User: A phenylalanine sits almost at the N-terminus of this target, a DNA-directed RNA polymerase subunit from leotiomyceta, and a nanobody is modelled against it.

Target: MFFLYNLERRVTLHPSYFGKNMQELVTTRLLQDVEGSCQGNYYIISIMDTFDISPGKILPGNGLAEFTVGYRAVVWRPFKGETVDAIVDSVNPHGFFANAGPLRLFVSEHMIPHHVKYDPNASPPQFTDKEDYRVEPGTHVRVKIVGTRSEVTNMWAIGTVNEDFLGPLS

Starting nanobody: EVQLVESGGGLVQPGRSLTLSCAASGFTVSSNLVGWYRQAPGKQRELVAAITGDKTTYADSVKGRFTISRDNAKNSIYLQMNSLRPEDTALYYCAALHKANPFLKYWGQGTQVTVSS

The predicted pose of the binder on its target:
């Protein structure tokens, strides 16, 4: 789901940039630091605007200037029950891994339709029904999120393709 | 295939109004996040206005002057731009994020808006 969050971030710049397009430089550094990043349980998709840029504070020890920047961002949070489109990156007997952009997903063999079997002798190895259903590296798949796991700067999901309208996109 | 086609850009004087249109095909505007971005020369592309479901949001620089809307029957979105200023000069893009692929942005080709005397 998409949300609009008010967020805050500390951004550092070299003091030699003072007195030149300071707000533009701070905004550019903010974009480089956060756009597309995982913030635990959500991803920053786009920055809408910045506000409340603090005065620069020289850090002891390295001499960089630190700014606290308020900003609004469009974010995306993965929820249980949502569907995402992903690209398969690897397949093994226990299931397959896929990526929805920066979100890594695992789909267990138990979450694949029973008539679709792992074929280790295919090139590459794949899940297939020997007809039109194939899951191999590079396959575009529609996956329903069953659960998510968050770390400090990392997130992954567990998904299923064992429902109508899920699985390989042809 | 998803396609977004902008129209309505042009040269206008400060204080005047302009309406941008974006016709969409290959997805439904009512079901997705759709919006307007702009990019001035030498600047980063910025999100100006967005609509998802019934919720609208605006950048502070345009709030109160710009209005995003949609027409579900025409599968189109609009940007009404009032009280235009020279700093609104930019290439304006219609953009969409499909709910099933939130990391893939679809872009139109853009329409130029120039505000000068």
């Amino acid at each position: 789901m998409f949300f609009l969050y008010n967020l805050e971030r500390r951004v550092t710049l070299h003091p030699s940039y003072f007195g030149k397009n300071m707000q533009e430089l701070v905004t550019t550094r903010l974009l480089q630091d956060v756009e597309g990043s995982c913030q635990g349980n959500y991803y920053i998709i786009s920055i809408m605007d910045t506000f409340d840029i603090s005065p620069g504070k020289i850090l002891p020890g390295n001499g960089l200037a630190e700014f606290t920047v308020g900003y609004r961002a469009v974010v995306w949070r993965p929820f249980k029950g949502e569907t995402v489109d992903a690209i398969v990156d690897s397949v093994n007997p226990h299931g397959f891994f896929a990526n929805a952009g920066p979100l890594r997903l695992f789909v267990s063999e138990h979450m694949i339709p029973h008539h679709v079997k792992y074929d280790p002798n295919a090139s590459p190895p794949q899940f297939t029904d020997k007809e039109d259903y194939r899951v191999e590296p590079g396959t575009h798949v529609r996956v329903k999120i069953v659960g998510t796991r968050s770390e400090v700067t990392n997130m992954w999901a567990i998904g299923t393709v064992n429902e109508d309208f899920l699985g390989p996109l042809s | 295939e998803v396609q977004l086609v902008e129209s309505g850009g042009g040269l206008v004087q400060p204080g005047r109004s302009l309406t941008l249109s974006c016709a969409a095909s290959g997805f439904t505007v009512s079901s997705n996040l759709v919006g307007w971005y702009r990019q001035a020369p030498g600047k980063q592309r910025e999100l100006v206005a967005a609509i998802t479901g019934d919720k609208t949001t605006y950048a502070d620089s345009v709030k109160g002057r710009f209005t995003i809307s949609r027409d579900n029957a025409k599968n189109s979105i609009y940007l009404q731009m009032n009280s235009l200023r020279p700093e609104d000069t930019a290439l304006y893009y219609c953009a969409a994020l499909h709910k099933a692929n939130p990391f893939l942005k679809y872009w139109g080709q853009g329409t130029q808006v120039t505000v000068s005397s």

How should I read the mutants?

Reply: That residue is target F2, in a site made largely of strands. The structures and all shifts in binding come from computation, not experiment. Each mutant is compared with the incumbent, the best design so far. Substitutions are always in the binder, and numbering is sequential along each chain, not by an antibody scheme.

User: What do A100V and F103D do in CDR3?

Reply: Binder A100 shares a backbone hydrogen bond with target D85, while F103 rests against target Y43, I45, W76, G101 and P102. The pair is predicted to be harmful. No reliable pose emerges, but a charged aspartate probably suits that nonpolar patch poorly.

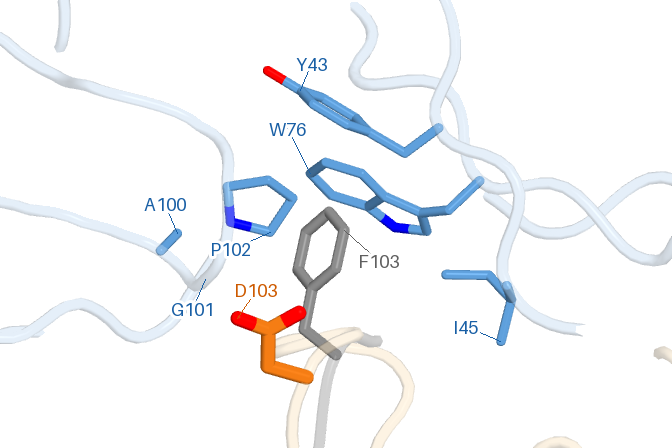
F103D is shown near target Y43, I45 and W76, with the old side chain gray, the new one orange and target residues blue. Here and below, any dashes link polar atoms that lie close in one sampled model; the description keeps to bonds found in a majority of the models.

User: What about A59W, L97D and A100N?

Reply: In CDR2, A59 grazes target M48, D49 and R72. In CDR3, L97 lies against target F2 and I45, and A100 bonds to target D85. This mutant is predicted to be severely damaging, and it cannot be placed with confidence. Burying a charge at 97 is one plausible cause among the three substitutions.

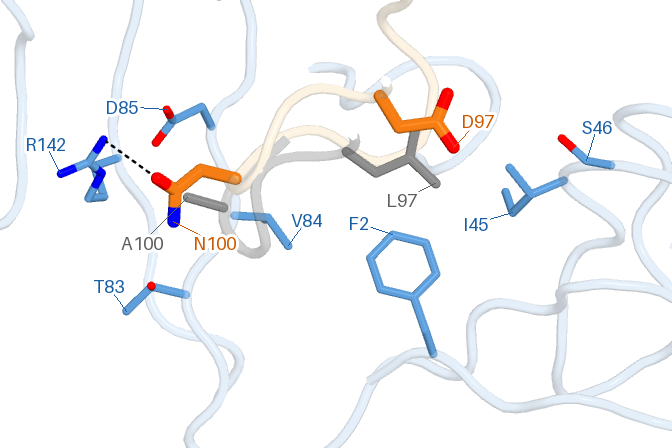
A100N and L97D appear with target F2, I45 and D85.

User: And T57L with A100R?

Reply: T57 in CDR2 touches target L4 and M48, and binder A100 offers only its backbone bond. Together the substitutions are predicted to be highly advantageous, giving a new incumbent. L57 keeps the same partners. R100 retains the backbone bond, adds a salt bridge to target D85 and lies along target T83, V84 and R142, despite the last one's like charge. That added reach may explain the gain, though neither substitution is isolated.

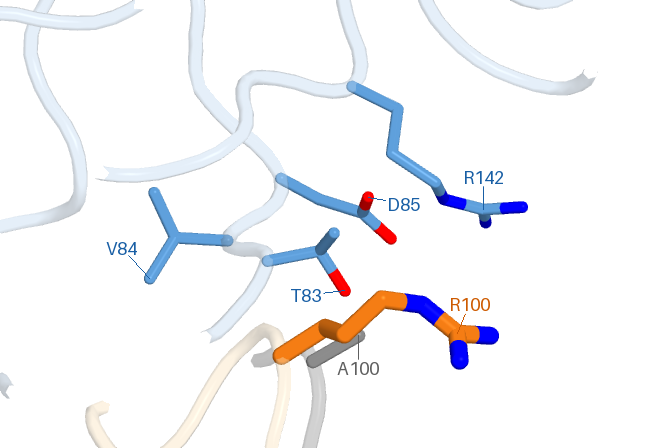
A100R is drawn beside target T83, V84, D85 and R142.

User: How do T52L, R100T and P102F fare?

Reply: T52 in CDR2 brushes target F2, R100 pairs with target D85, and binder P102 in CDR3 nestles against target F2 and W76. The combination is predicted to be very harmful. L52 meets target F2 and V74, but T100 loses the salt bridge and backbone bond, and F102 trades target F2 for V84. The CDR3 losses probably outweigh the added packing.

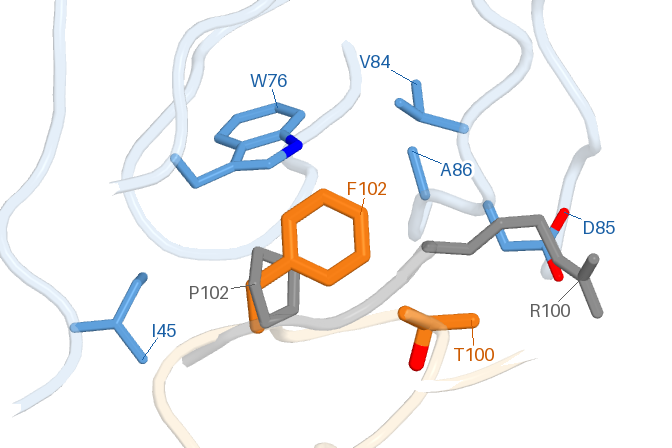
R100T and P102F appear near target W76, V84 and D85, with the old binder laid onto the new pose.

User: What does L97I do alone?

Reply: In the incumbent, L97 leans on target F2. Isoleucine is predicted to be helpful and is carried forward. It touches the same residue, so the contacts do not explain the gain.

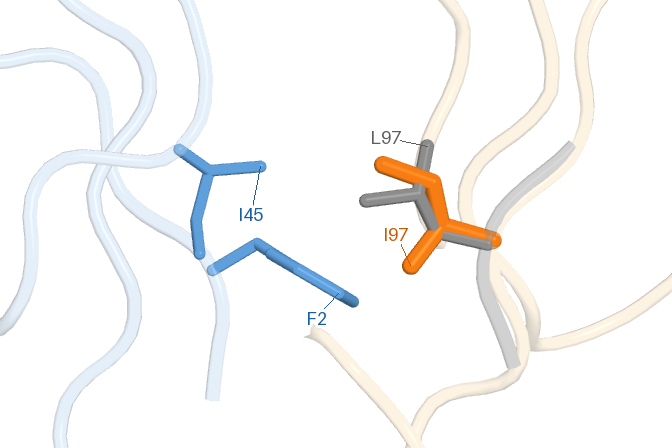
L97I is shown with target F2 and I45.

User: What happens with L57W, Y58I and H98M?

Reply: L57 touches target L4 and M48, its neighbour Y58 makes a backbone hydrogen bond to target R72, and H98 in CDR3 skims target F2. Predicted to be advantageous, this mutant becomes the incumbent. W57 spreads onto target F2, F3 and V74, while I58 and M98 keep the old contacts. Binder K55 gains a bond to the backbone of target F2 and I97 reaches target I45, although R100 loses its salt bridge. Better nonpolar packing may contribute, but no single substitution can take the credit.

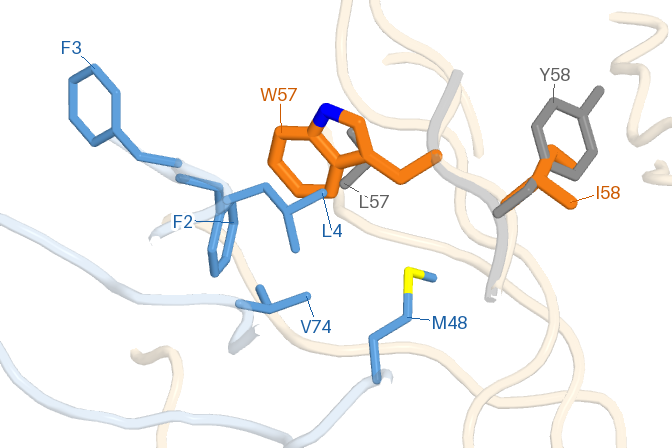
L57W and Y58I are drawn with target F2, F3, L4, M48 and V74.

User: What if W57T is made alone?

Reply: W57 covers target F2, F3, L4, M48 and V74. Threonine is predicted to be harmless, ranking about level, and the incumbent stays. Only target L4 and M48 remain in reach, and binder K55 loses its bond, suggesting that those extra contacts add little.

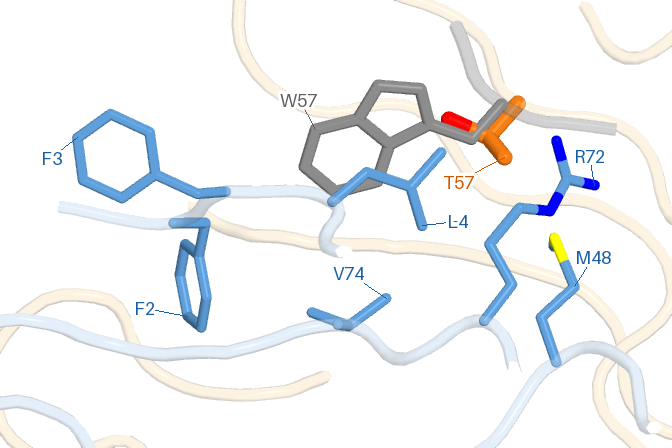
W57T appears beside target F2, L4, M48 and V74.

User: How about K99R, R100N and K105L, all in CDR3?

Reply: K99 grazes target F2 and W76, and R100 lies along target T83 to D85 and R142. K105 forms a salt bridge with target E35, touches target I45 and bonds to its backbone. The set is predicted to be damaging. R99 gains a salt bridge to target E82 and N100 bonds to target D85, but L105 has no stable partner. Losing the polar links at 105 or the packing at 100 could be responsible.

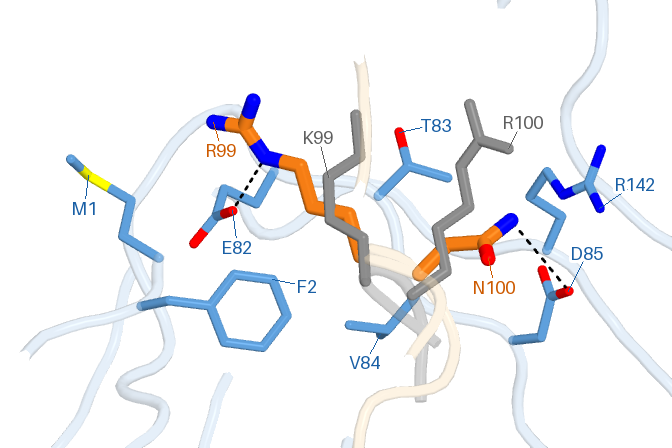
R100N and K99R are shown with target F2, E82, D85 and R142.

User: And F103M?

Reply: F103 now sits against target Y43, I45, A100, G101 and P102. Methionine is predicted to be tolerated, without displacing the incumbent. It still reaches target Y43, G101 and P102, so a flexible nonpolar chain seems able to stand in for the ring.

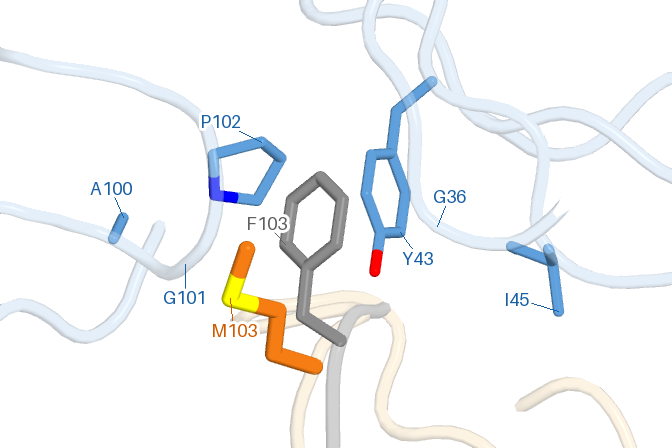
F103M is drawn among target Y43, I45, G101 and P102.

User: What comes of P102N with K105H?

Reply: Binder P102 fits against target F2, I45 and W76, while K105 links target E35 and I45. The effect is predicted to be strongly harmful. N102 moves to target I87 and the backbone of target G101, and H105 only brushes target I45. Giving up both a nonpolar seat and a salt bridge is the likely cost.

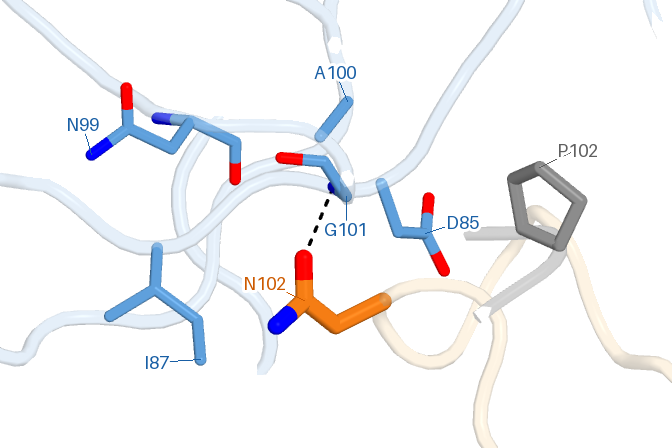
P102N appears near target I87 and G101, with the old binder laid onto the new pose.

User: What about K55F and W57I in CDR2?

Reply: K55 bonds to the backbone of target F2, and W57 spans the patch around target L4 and M48. These are predicted to be harmless, leaving the incumbent in place. F55 hardly reaches target F2, while I57 keeps target L4 and M48. Again, the lysine's bond and the large ring look dispensable.

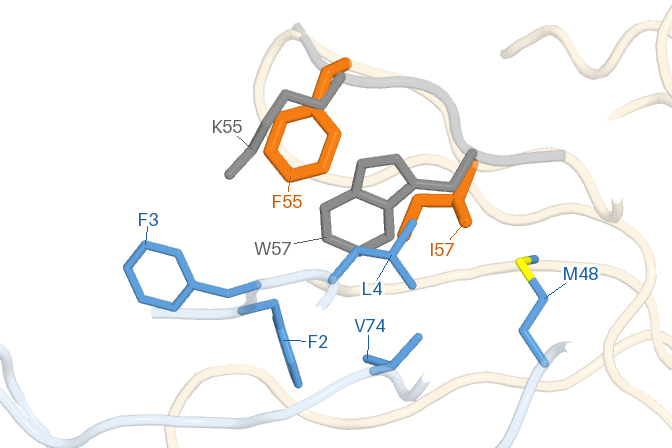
W57I and K55F are shown with target F2, L4 and M48.

User: How do M98L, P102L and K105F compare?

Reply: M98 skims target F2, binder P102 touches target F2, I45 and W76, and K105 holds target E35 and I45. This trio is predicted to be very damaging. L98 changes little, L102 keeps the proline's partners and adds target P102, and F105 rests on target S46 without the lysine's bonds. Nonpolar contact apparently cannot replace the proline's shape, the lysine's charge, or both.

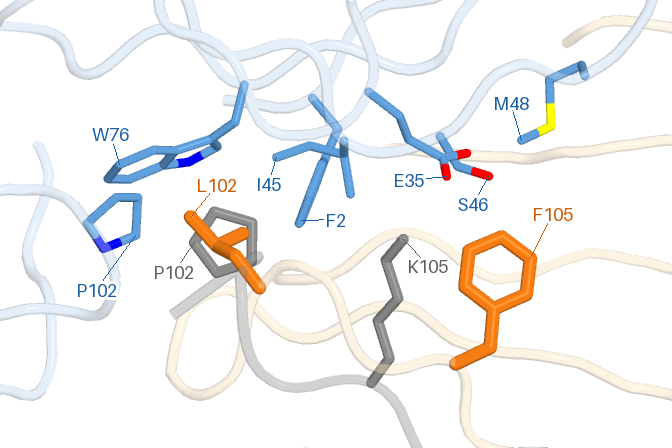
P102L and K105F are drawn with target F2, E35, I45, S46 and W76.

User: And W57T, I58Y and I97V together?

Reply: W57 covers the patch around target M48, I58 bonds through its backbone to target R72, and I97 meets target F2 and I45. The mutant is predicted to be harmful. T57 retains only target M48, while Y58 and V97 keep their partners. Since W57T alone is tolerated, suspicion falls on 58 or 97, though the contacts do not say which.

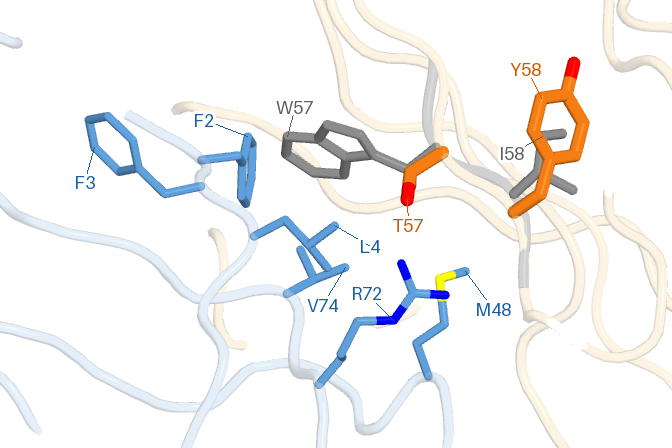
W57T and I58Y appear with target L4, M48 and R72.

User: What does I58Y do with K105D?

Reply: I58 has its backbone bond to target R72, and K105 engages target E35 and I45. This pairing is predicted to be damaging. Y58 preserves the bond, but D105 makes no lasting contact, plausibly because an acid cannot pair with target E35. The tyrosine may also contribute.

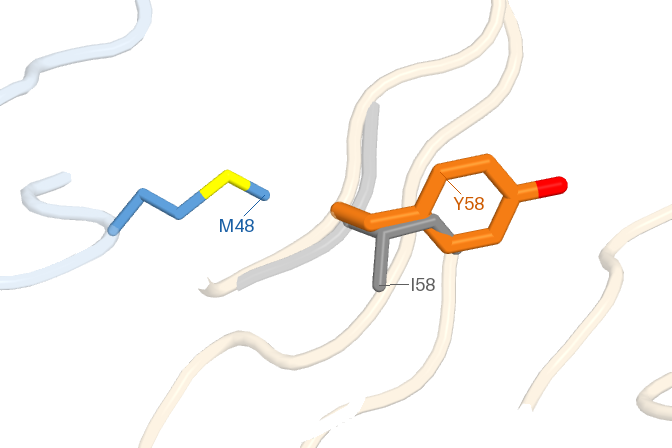
I58Y is shown beside target M48.

User: What about P102M by itself?

Reply: Binder P102 is seated on target F2, I45 and W76. This single substitution is predicted to be severely harmful. M102 exchanges target I45 for V84, while binder R100 and N101 lose hydrogen bonds to target T83 and D85, respectively. Proline's compact, rigid ring probably shapes the loop for its neighbours.

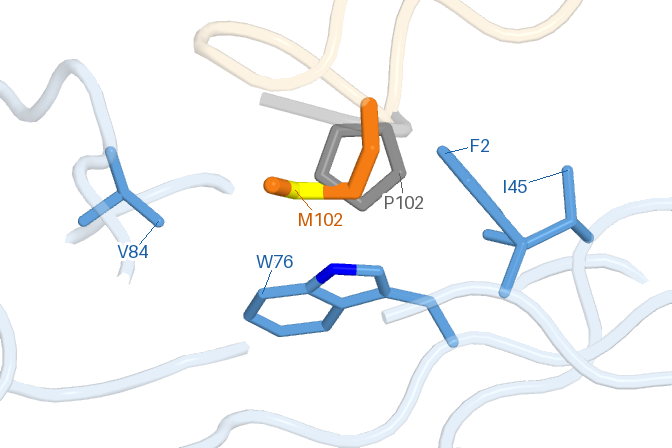
P102M is drawn with target F2, I45, W76 and V84.

User: How does I97L with P102G turn out?

Reply: Both original residues touch target F2 and I45, and the proline also meets target W76. Replacing them is predicted to be highly damaging. The binder shifts, L97 merely grazes target I45, and G102 has no consistent partner. Glycine likely loosens the loop, while leucine reverses an earlier gain.

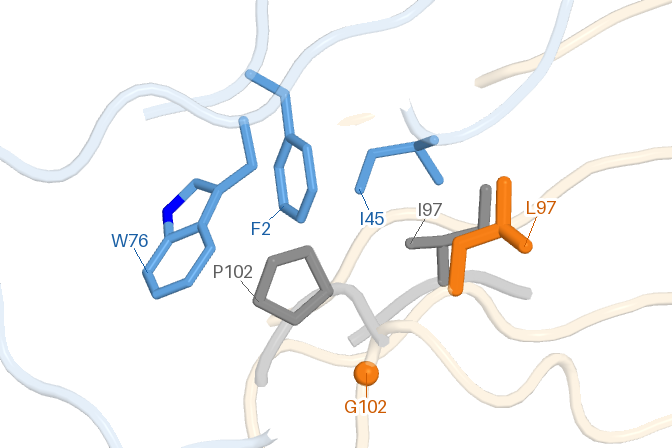
I97L and P102G appear with target F2, I45 and W76.

User: And K105L alone?

Reply: K105 pairs with target E35 and bonds to the backbone of target I45. Leucine is predicted to be harmful. It finds no stable contact, and binder framework residues K43 and Q44 lose contacts with the target helix at E24 and T28. The lysine's charged tip therefore seems to matter in itself.

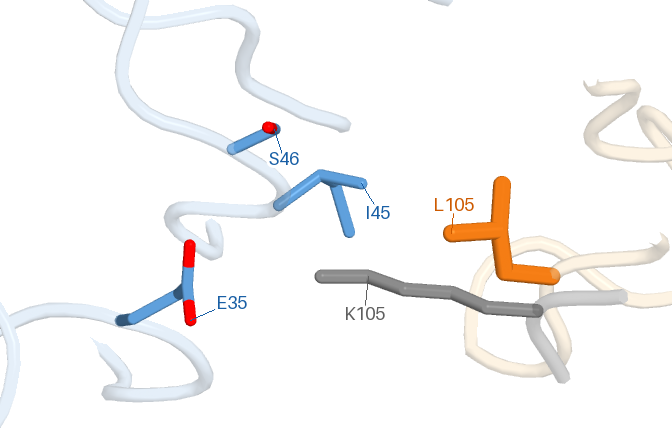
K105L is shown with target E35, I45 and S46.

User: Which design ranks highest overall?

Reply: It is the incumbent carrying T57W, Y58I, L97I, H98M and A100R, a set predicted to be highly advantageous over the start, with a confidently modelled interface.

Final nanobody: EVQLVESGGGLVQPGRSLTLSCAASGFTVSSNLVGWYRQAPGKQRELVAAITGDKTWIADSVKGRFTISRDNAKNSIYLQMNSLRPEDTALYYCAAIMKRNPFLKYWGQGTQVTVSS

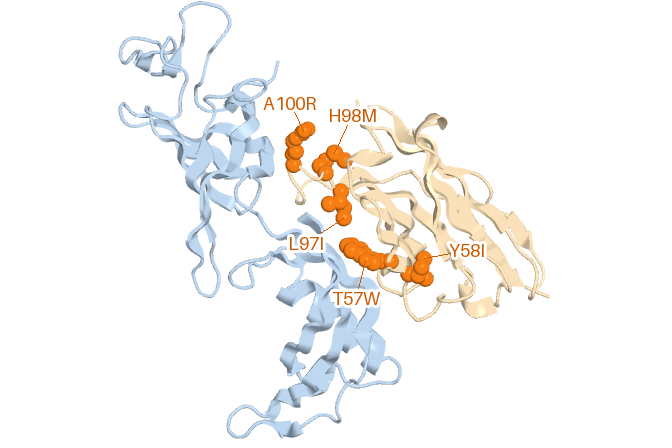
The whole complex shows the target in pale blue and the binder in pale orange, with side chains that differ from the start as orange spheres.

User: What does this target want from a binder?

Reply: The predictions favor a CDR3 that fits the nonpolar surface of target F2, I45 and W76, with polar anchors on either side. That means proline at binder 102, isoleucine over leucine at 97, and lysine at 105 facing target E35. Arginine at 100, along target T83 to D85, is also favored, though only combined substitutions support it. Binder 103 accepts phenylalanine or methionine.

In CDR2, binder 57 can meet target L4 and M48 with a small or large side chain, and isoleucine at 58 is tentatively preferred to tyrosine. The predictions argue against replacing the proline or removing the positive charge at 105 and, less directly, against putting acids at 97 or 103, where the target is nonpolar.